Side-chain requirements of a nanobody designed against a Fic family toxin

The target is the toxin component of a Fic family toxin-antitoxin system, or possibly one domain of it. The site considered here is formed by helices and neighbouring loops, and combines aromatic and aliphatic side chains with polar and charged ones.

Target sequence: MSQPDPHQPPRIDVPFLLHAAERLPGDPQVDDLGPLYAAVERMYARAMDRDIYSSPHLKAAALLQTLVKLPCLEHSNEAFAWHSAEAFLALSGHPLSYPPKDAVALVHDASAGSLGIARIARQLRDWTTT

Starting nanobody (VHH) sequence: EVQLVESGGGLVQAGGSLRLSCAASGFTFSSYAMGWYRQAPGKQRVVVASITSIGFTDYPDSVKGRFTISRDNAKNTVYLQMNSLKPEDTAVYYCAKGSGSLGAEYDHWGQGTQVTVSS

Predicted structure:
């Protein structure tokens, strides 16, 4: 039996995010493709021969924050940001368990600009069930 | 079998408020997105509020700021708080169950509850 390689988590891309958006309430149209590309580029950014966001949780935080701060859909951008980040972590072998109100509050705080990447990632790590 | 039972409709003066409730059964309520639709006479059913399984909400501009959807997973109930009601809000309001946690598609509806807003 094979299992995902936790040292090589699957890379997501813009098509992955577009597919995630199709499942959102009201089937929102994409108003601006730019934030989708920016989010992917941010997640996998490298400097000095290393990943800037070195863990799956840091990458998920970068994805989440980018999508709430740079809306790309006509609506449902908060649900989109959360779903995309949670789906990425699940794909990477890090399923989450959390009180739903706390996940919504986290996204609201990220959208308001009160949370940086490190704090978002810590919360996501605390909710990881492995 | 899935059952959705709306209540709380009625007649209200413009500017007033109503709270609709939808009691759900026959499925794992906490796993599904829920929504409220309305249908005015001679018009198609349109969404007025949605809530994902974990609680993210969204609204069309026509009701944003006036309507609030919420859910109570312990009671298997979804609510629609309608404030600052206008005559154009007059419609039959339907509770709807999403096919999944995000609610891109809705697969079951209740019987509806009439809301009438007089000027």
């Amino acid at each position: 039996m094979s299992q995902p390689d936790p040292h090589q988590p699957p890379r997501i891309d813009v098509p992955f995010l577009l597919h995630a958006a199709e499942r959102l309430p009201g089937d929102p149209q994409v108003d601006d493709l730019g934030p989708l590309y920016a989010a992917v580029e941010r997640m996998y950014a490298r400097a000095m021969d290393r990943d800037i966001y070195s863990s799956p949780h840091l990458k998920a935080a970068a994805l989440l924050q980018t999508l709430v701060k740079l809306p790309c859909l006509e609506h449902s951008n908060e649900a989109f940001a959360w779903h995309s980040a949670e789906a990425f972590l699940a794909l990477s072998g890090h399923p989450l368990s959390y009180p739903p109100k706390d996940a919504v509050a986290l996204v609201h705080d990220a959208s308001a600009g009160s949370l940086g990447i490190a704090r978002i990632a810590r919360q996501l790590r605390d909710w990881t069930t492995t | 079998e899935v059952q959705l039972v709306e209540s709380g409709g009625g007649l209200v003066q413009a500017g007033g408020s109503l709270r609709l409730s939808c009691a759900a059964s026959g499925f794992t309520f906490s796993s599904y997105a829920m929504g409220w639709y309305r249908q005015a006479p001679g018009k198609q059913r349109v969404v007025v509020a949605s809530i994902t399984s974990i609680g993210f909400t969204d609204y069309p501009d026509s009701v944003k700021g006036r309507f609030t959807i919420s859910r109570d997973n312990a009671k298997n109930t979804v609510y629609l708080q309608m404030n600052s009601l206008k005559p154009e809000d007059t419609a039959v309001y339907y509770c709807a169950k999403g096919s999944g946690s995000l609610g891109a598609e809705y697969d079951h509806w209740g019987q509806g509850t009439q809301v009438t807003v007089s000027s």

Residues are numbered sequentially along each chain, without an antibody numbering scheme. All structures and binding outcomes described here are computed predictions, and none has been measured.

In the starting model, the nanobody uses two complementarity-determining regions, CDR2 and CDR3. In CDR2, Ser50 and Thr52 rest against target Pro25, Ile54 meets target Trp82, Tyr98 and Pro100, and Phe56 lies among target Glu78, Ala79, Trp82, Val104 and Val107. Binder Asp58 forms hydrogen bonds with target His75 and Ser76. In CDR3, Leu102 contacts target Arg23, Leu24 and His83, while Ala104 lies against target Arg23 and shares a backbone hydrogen bond with it. Every substitution is made in the binder, and each variant is built on and compared with the best design so far.

The variant p.Gly55Asn/p.Phe56Leu/p.Leu102Tyr changes a glycine that grazes target Val104, the ring beside target Trp82 and the leucine on target Arg23, Leu24 and His83. Predicted affinity falls sharply. No reliable bound arrangement emerges, so new contacts cannot be described. Leucine may cover less surface than phenylalanine, but any of the three changes could be responsible.

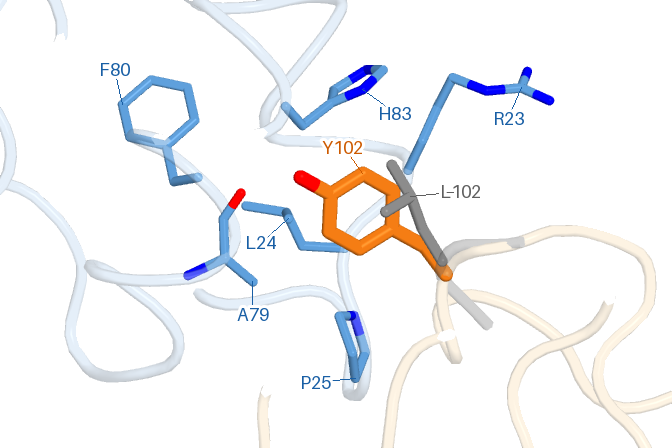
Binder p.Leu102Tyr near target Arg23, Leu24 and His83, with the old side chain gray, the new one orange and target residues blue. Each close-up shows one of several predicted models, with close polar atoms joined by dashes; the description keeps to bonds found in a majority of the models.

In p.Ser50Arg/p.Gly55Ile/p.Ala104Val, the replaced residues lie against target Pro25, Val104 and Arg23, respectively, the glycine only marginally. The combination is predicted to be strongly deleterious, and the nanobody cannot be placed with confidence. Each substitution enlarges a small residue near the target, which makes crowding plausible.

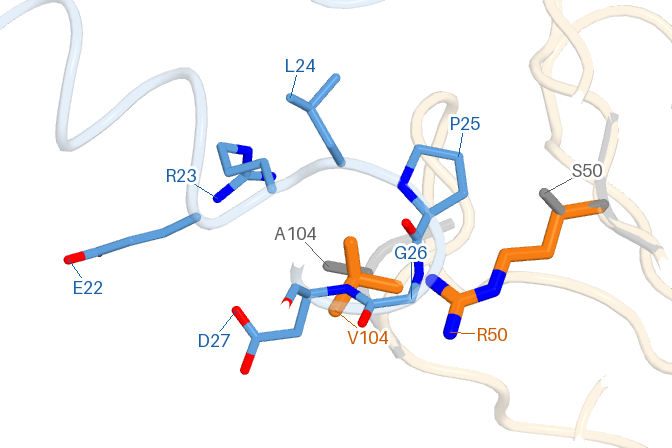
Binder p.Ala104Val and p.Ser50Arg with target Arg23, Leu24 and Pro25.

The substitutions p.Thr52Asp/p.Ile54Phe/p.Ala104Arg replace the threonine on target Pro25, the isoleucine on target Trp82, Tyr98 and Pro100, and the alanine on target Arg23. They are predicted to weaken binding greatly, leaving no dependable model of the complex. Added bulk, or an arginine brought close to the target's own arginine, could contribute.

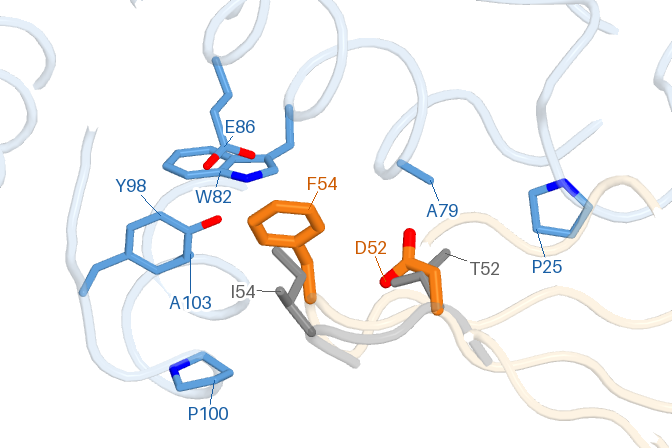
Binder p.Ile54Phe and p.Thr52Asp with target Pro25, Trp82, Tyr98 and Pro100.

On its own, p.Ala104Glu alters the CDR3 alanine that touches target Arg23 and bonds to its backbone. Predicted affinity falls steeply, and the binding orientation becomes uncertain. Although glutamate can pair with arginine, a nearby opposite charge does not guarantee a salt bridge. The close approach of the two backbones may leave little room for a long, charged side chain.

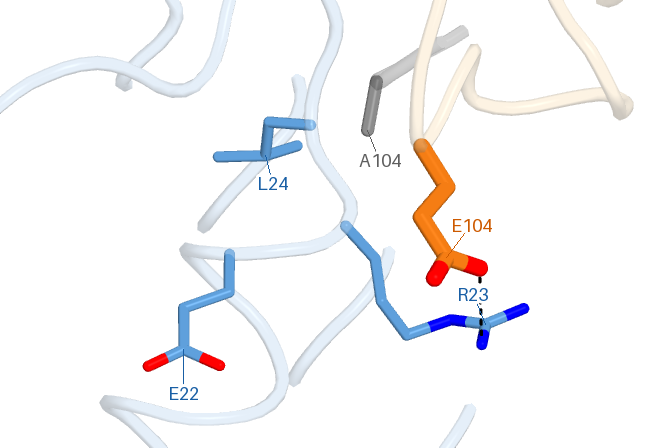
Binder p.Ala104Glu beside target Glu22, Arg23 and Leu24.

With p.Ile54Arg/p.Asp58Glu/p.Ala104Phe, the affected contacts are those of isoleucine around target Trp82, aspartate with target His75 and Ser76, and alanine with target Arg23. Binding is predicted to be much weaker, and no trustworthy interface remains to inspect. All three side chains grow, and arginine seems poorly suited to a patch of aromatic rings and proline, though the effects cannot be separated.

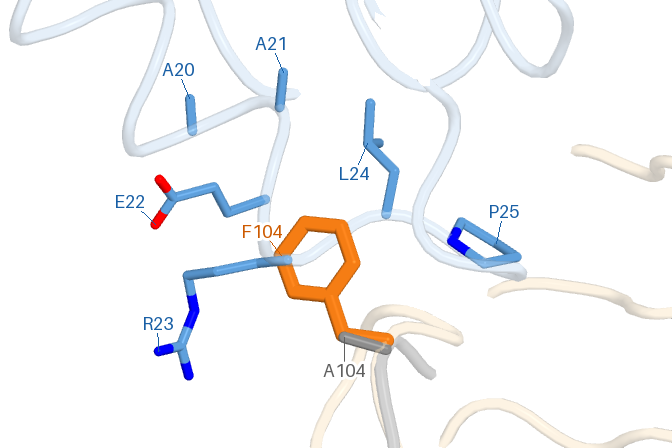
Binder p.Ala104Phe near target Glu22, Arg23, Leu24 and Pro25.

The CDR2 variant p.Ser53Ala/p.Ile54Val/p.Asp58Asn changes a serine with no consistent target contact, the isoleucine on target Trp82, Tyr98 and Pro100, and the aspartate bonded to target His75 and Ser76. Predicted affinity rises, and all three substitutions are carried forward. Binder Val54 keeps the same partners with a smaller branched side chain. Binder Asn58 still touches and bonds to target His75 but loses the bonds to Ser76, and binder Leu102 loses contact with target Leu24. These contacts do not explain the gain, although a neutral amide may be easier than a carboxylate to withdraw from water.

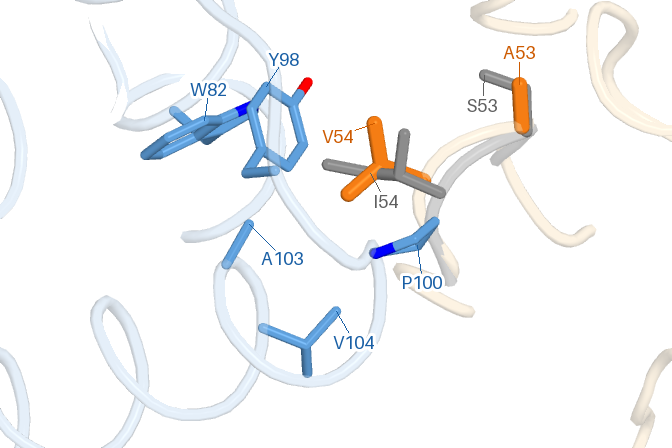
Binder p.Ile54Val and p.Ser53Ala with target Trp82, Tyr98 and Pro100.

Built on this design, p.Val54Met/p.Phe56Tyr/p.Ala104Gly alters both residues touching target Trp82 and the alanine on target Arg23. The set is predicted to be highly deleterious and gives no well-defined complex. Tyrosine may bring a hydroxyl into largely nonpolar surroundings, while methionine and glycine may add costly flexibility.

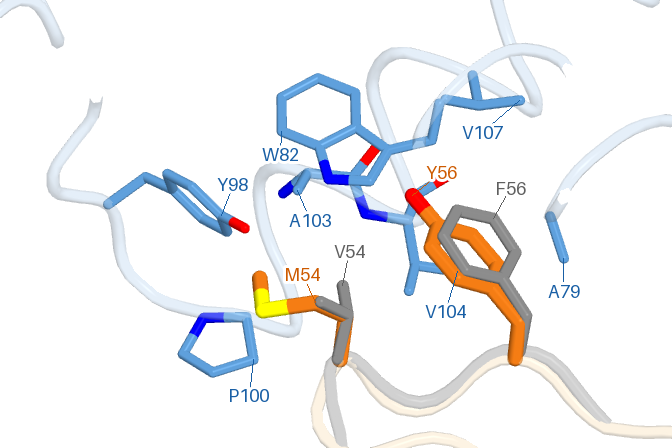
Binder p.Phe56Tyr and p.Val54Met with target Ala79, Trp82, Tyr98 and Val107.

The variant p.Val54Ile/p.Phe56Met/p.Leu102Tyr changes the same pair beside target Trp82, together with the leucine on target Arg23 and His83. A large fall in predicted affinity follows, with the nanobody's position unresolved. Because isoleucine is accommodated in the starting design, suspicion rests more on the loss of the phenylalanine ring or the introduction of tyrosine.

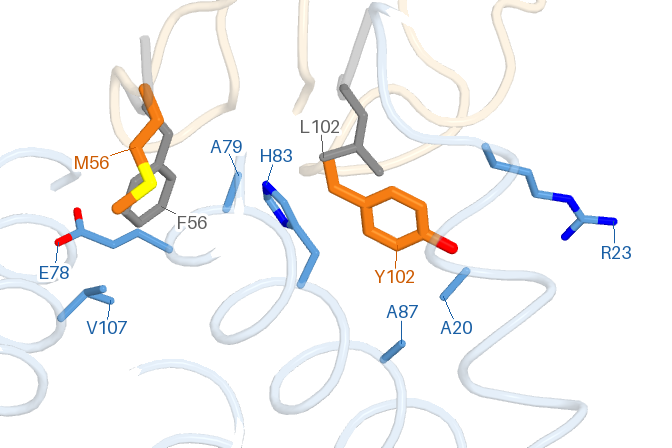
Binder p.Phe56Met and p.Leu102Tyr with target Arg23, Glu78, Ala79 and His83.

The single substitution p.Glu105Lys reverses the charge of a CDR3 residue that has no persistent contact with the target. It is predicted to be beneficial and joins the best design so far. Lysine makes no steady contact either, so the effect is presumably indirect. It might alter the loop's conformation or improve longer-range electrostatics with acidic target residues such as Glu22.

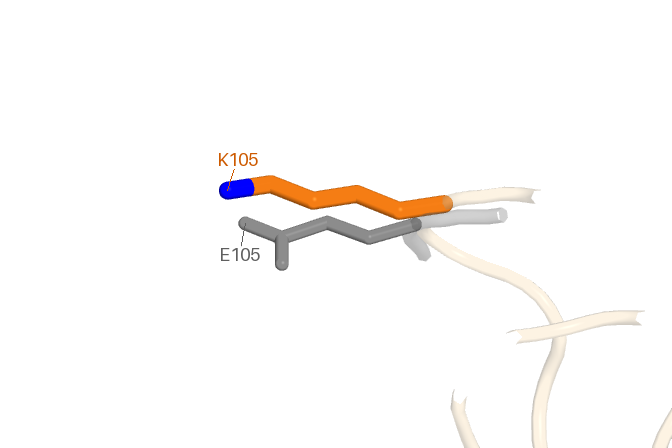
Binder p.Glu105Lys, with no target residue near enough to be drawn.

In p.Val54Leu/p.Asn58Asp/p.Leu102Tyr, the outgoing valine touches target Trp82, Tyr98 and Pro100, the asparagine bonds to target His75, and the leucine meets target Arg23 and His83. Predicted affinity falls far below that of the best design so far, without a credible bound geometry. Tyrosine may be too large for the leucine's place, but the two CDR2 changes prevent a firm attribution.

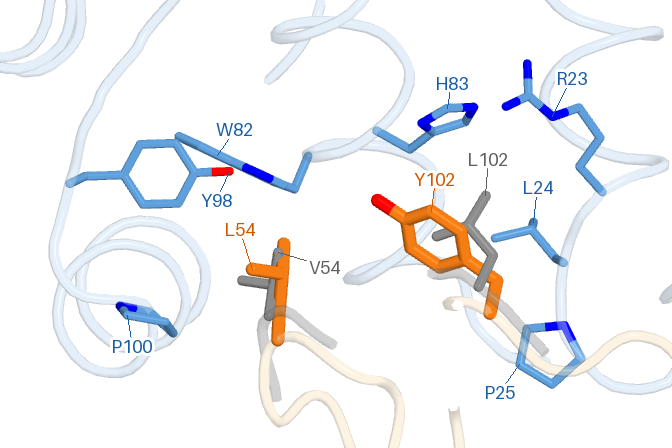
Binder p.Val54Leu and p.Leu102Tyr with target Arg23, Trp82, His83 and Tyr98.

Within CDR3, p.Gly103Ser/p.Ala104Tyr/p.Asp107Pro replaces a glycine that brushes target Arg23 and Pro25, an alanine that now rests on Arg23 without a steady backbone bond, and an aspartate with no regular target partner. The variant is predicted to weaken binding severely. Binder Ser103 forms a backbone hydrogen bond with target Arg23, Tyr104 lies on target Pro25 instead of Arg23, and binder Thr52 regains contact with Pro25. The pattern suggests that the loop shifts, at a cost that its new contacts do not repay.

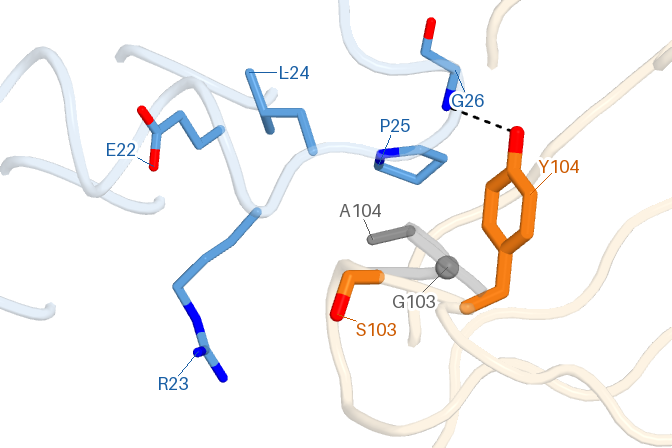
Binder p.Ala104Tyr and p.Gly103Ser with target Arg23, Pro25 and Gly26.

The combination p.Gly55Val/p.Phe56Trp/p.Ala104Val enlarges the glycine near target Val104, the phenylalanine beside target Ala79 and Trp82, and the alanine on target Arg23. It is predicted to be strongly deleterious, and the chains find no convincing fit. Tryptophan preserves aromatic character, but the three larger residues together may exceed the available space.

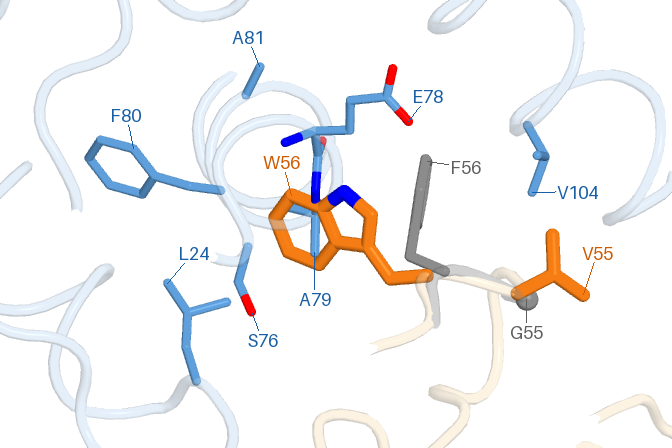
Binder p.Phe56Trp and p.Gly55Val with target Glu78, Ala79 and Val104.

The substitutions p.Phe56Arg/p.Asn58Asp/p.Leu102Tyr affect the ring among target Glu78, Trp82 and Val107, the amide bonded to target His75, and the leucine on target Arg23 and His83. Predicted affinity falls drastically, and new contacts cannot be assigned. Arginine could in principle pair with target Glu78, but the rest of that patch is largely hydrophobic and probably accommodates a charge poorly.

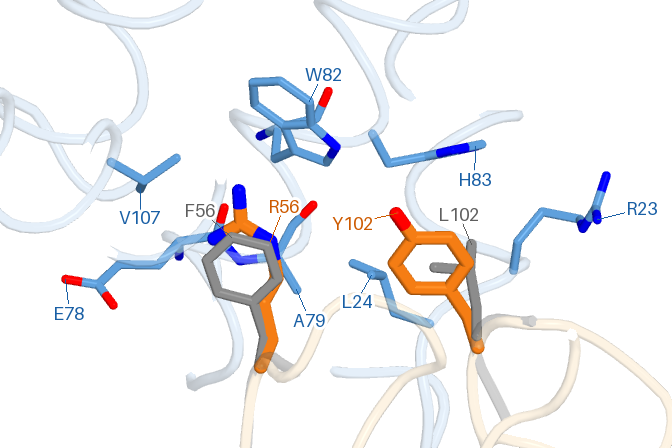
Binder p.Leu102Tyr and p.Phe56Arg with target Arg23, Glu78, Trp82 and His83.

In p.Gly55Val/p.Phe56Glu/p.Ala104Leu, the original residues lie by target Val104, the patch around target Glu78 and Trp82, and target Arg23, respectively. Much weaker binding is predicted, with no secure placement of the nanobody. Glutamate would bring negative charge near target Glu78 while giving up the ring's packing, and the other changes may add crowding.

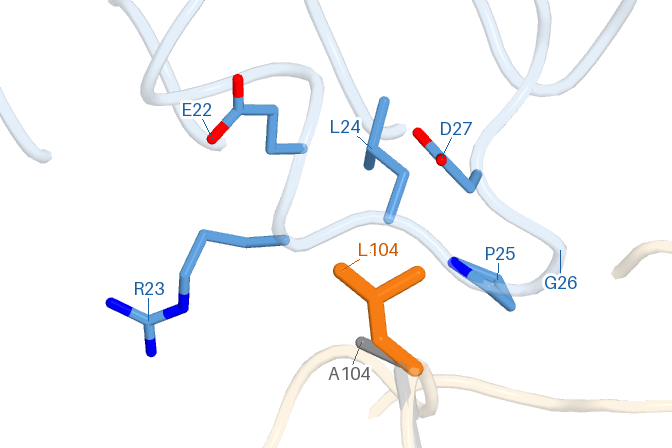
Binder p.Ala104Leu beside target Glu22, Arg23, Pro25 and Gly26.

The variant p.Phe56Tyr/p.Asn58Gln/p.Ala104Ile adds a hydroxyl to the ring on target Trp82, lengthens the amide at target His75 and enlarges the alanine on target Arg23. The fall in predicted affinity is large, and the modelled complex is too uncertain to interpret. Two of the changes are conservative, so the bulky isoleucine is a reasonable suspect, although it is not tested alone.

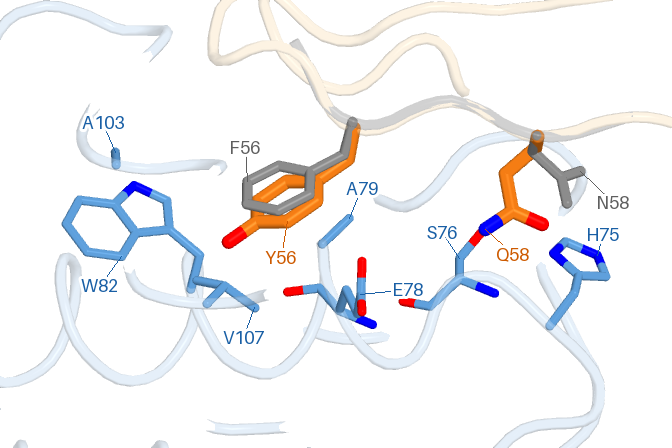
Binder p.Phe56Tyr and p.Asn58Gln with target His75, Ser76, Glu78 and Trp82.

By itself, p.Gly55Gln gives a side chain to the CDR2 glycine that only skims target Val104. This is predicted to weaken binding greatly. Glutamine makes only glancing contact with target Pro100 and Val104, while binder Val54 loses its packing against target Trp82. Glycine probably permits a loop shape that seats its neighbour, which would make it important despite its minimal direct contact.

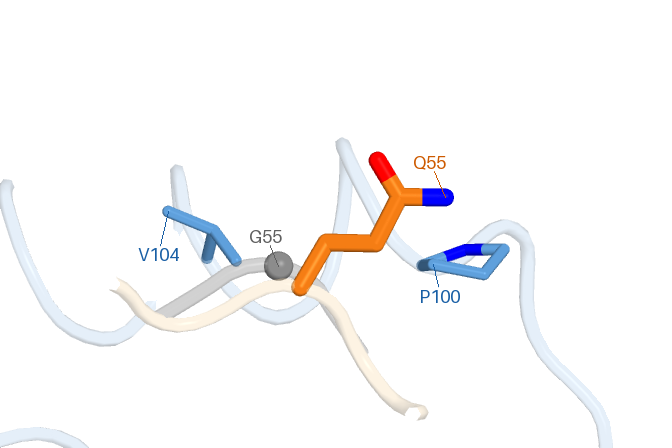
Binder p.Gly55Gln near target Pro100 and Val104.

With p.Ser30Asp/p.Asn58Asp/p.Ala104Ser, the changes involve a CDR1 serine without a stable target contact, the asparagine on target His75 and the alanine on target Arg23. Predicted affinity falls, though less severely than for the preceding variant. Binder Asp58 keeps the contact and hydrogen bond with target His75, and Ser104 still lies on target Arg23. The contacts therefore leave the loss unexplained, with added negative charge one possible cause.

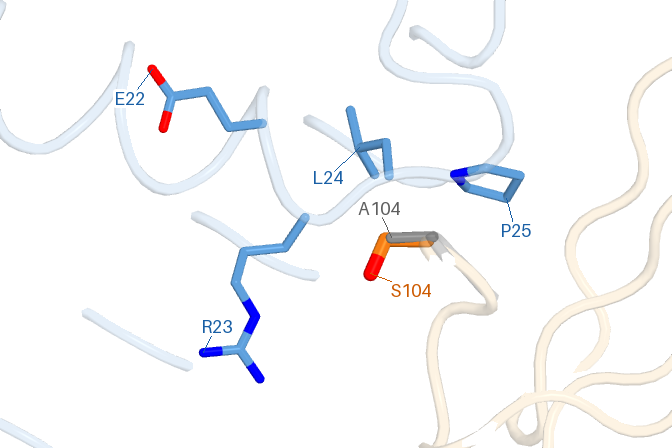
Binder p.Ala104Ser beside target Glu22, Arg23, Leu24 and Pro25.

The variant p.Ser99Asp/p.Ser101Gly/p.Tyr106Leu changes three CDR3 residues, none of which consistently touches the target. It is predicted to strengthen binding, and all three substitutions are retained. The new residues also lack steady contacts, but binder Ala104 now forms backbone hydrogen bonds with target Arg23 and Gly26, and binder Leu102 again reaches target Leu24. A better-seated loop is a plausible explanation, though no single substitution can be credited.

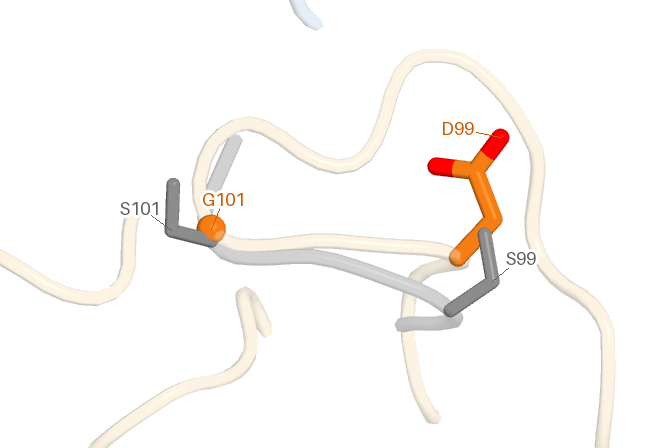
Binder p.Ser99Asp and p.Ser101Gly, with no target residue close enough to be shown.

This design is the best overall, with a confidently modelled interface and a predicted affinity far above that of the starting nanobody. It carries p.Ser53Ala/p.Ile54Val/p.Asp58Asn/p.Ser99Asp/p.Ser101Gly/p.Glu105Lys/p.Tyr106Leu.

Final nanobody sequence: EVQLVESGGGLVQAGGSLRLSCAASGFTFSSYAMGWYRQAPGKQRVVVASITAVGFTNYPDSVKGRFTISRDNAKNTVYLQMNSLKPEDTAVYYCAKGDGGLGAKLDHWGQGTQVTVSS

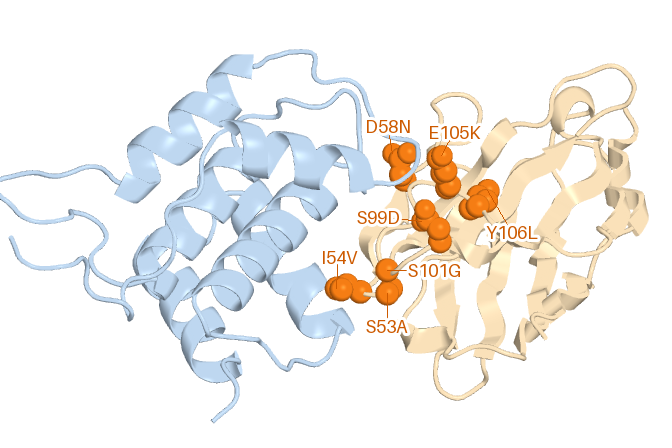
The whole final complex, with the target pale blue, the binder pale orange and side chains that differ from the start as orange spheres.

The predictions favor an interface carried by binder positions 54, 56 and 58 in CDR2 and 102 and 104 in CDR3. In CDR2, they favor a compact, branched hydrophobic residue at 54 against target Trp82, Tyr98 and Pro100, followed by glycine at 55. Phenylalanine at 56 covers the largely nonpolar patch around target Ala79, Trp82, Val104 and Val107, and a short hydrogen-bonding residue at 58, asparagine in the best design, meets target His75. In CDR3, they favor leucine at 102 against target Arg23, Leu24 and His83, and alanine at 104, whose small size probably lets the backbone approach target Arg23 and Gly26. Positions without direct contacts also offer predicted gains, most clearly through lysine at binder position 105.

The clearest substitutions to avoid are glutamine at binder position 55 and glutamate at 104, each predicted to be strongly deleterious alone. Every variant that replaces binder Phe56 or Ala104, or puts tyrosine at 102, also lowers predicted affinity, although nearly all of that evidence comes from combined changes. Overall, the predictions favor preserving these residues, avoiding extra bulk or charge at the contact positions, and refining the loop residues around them.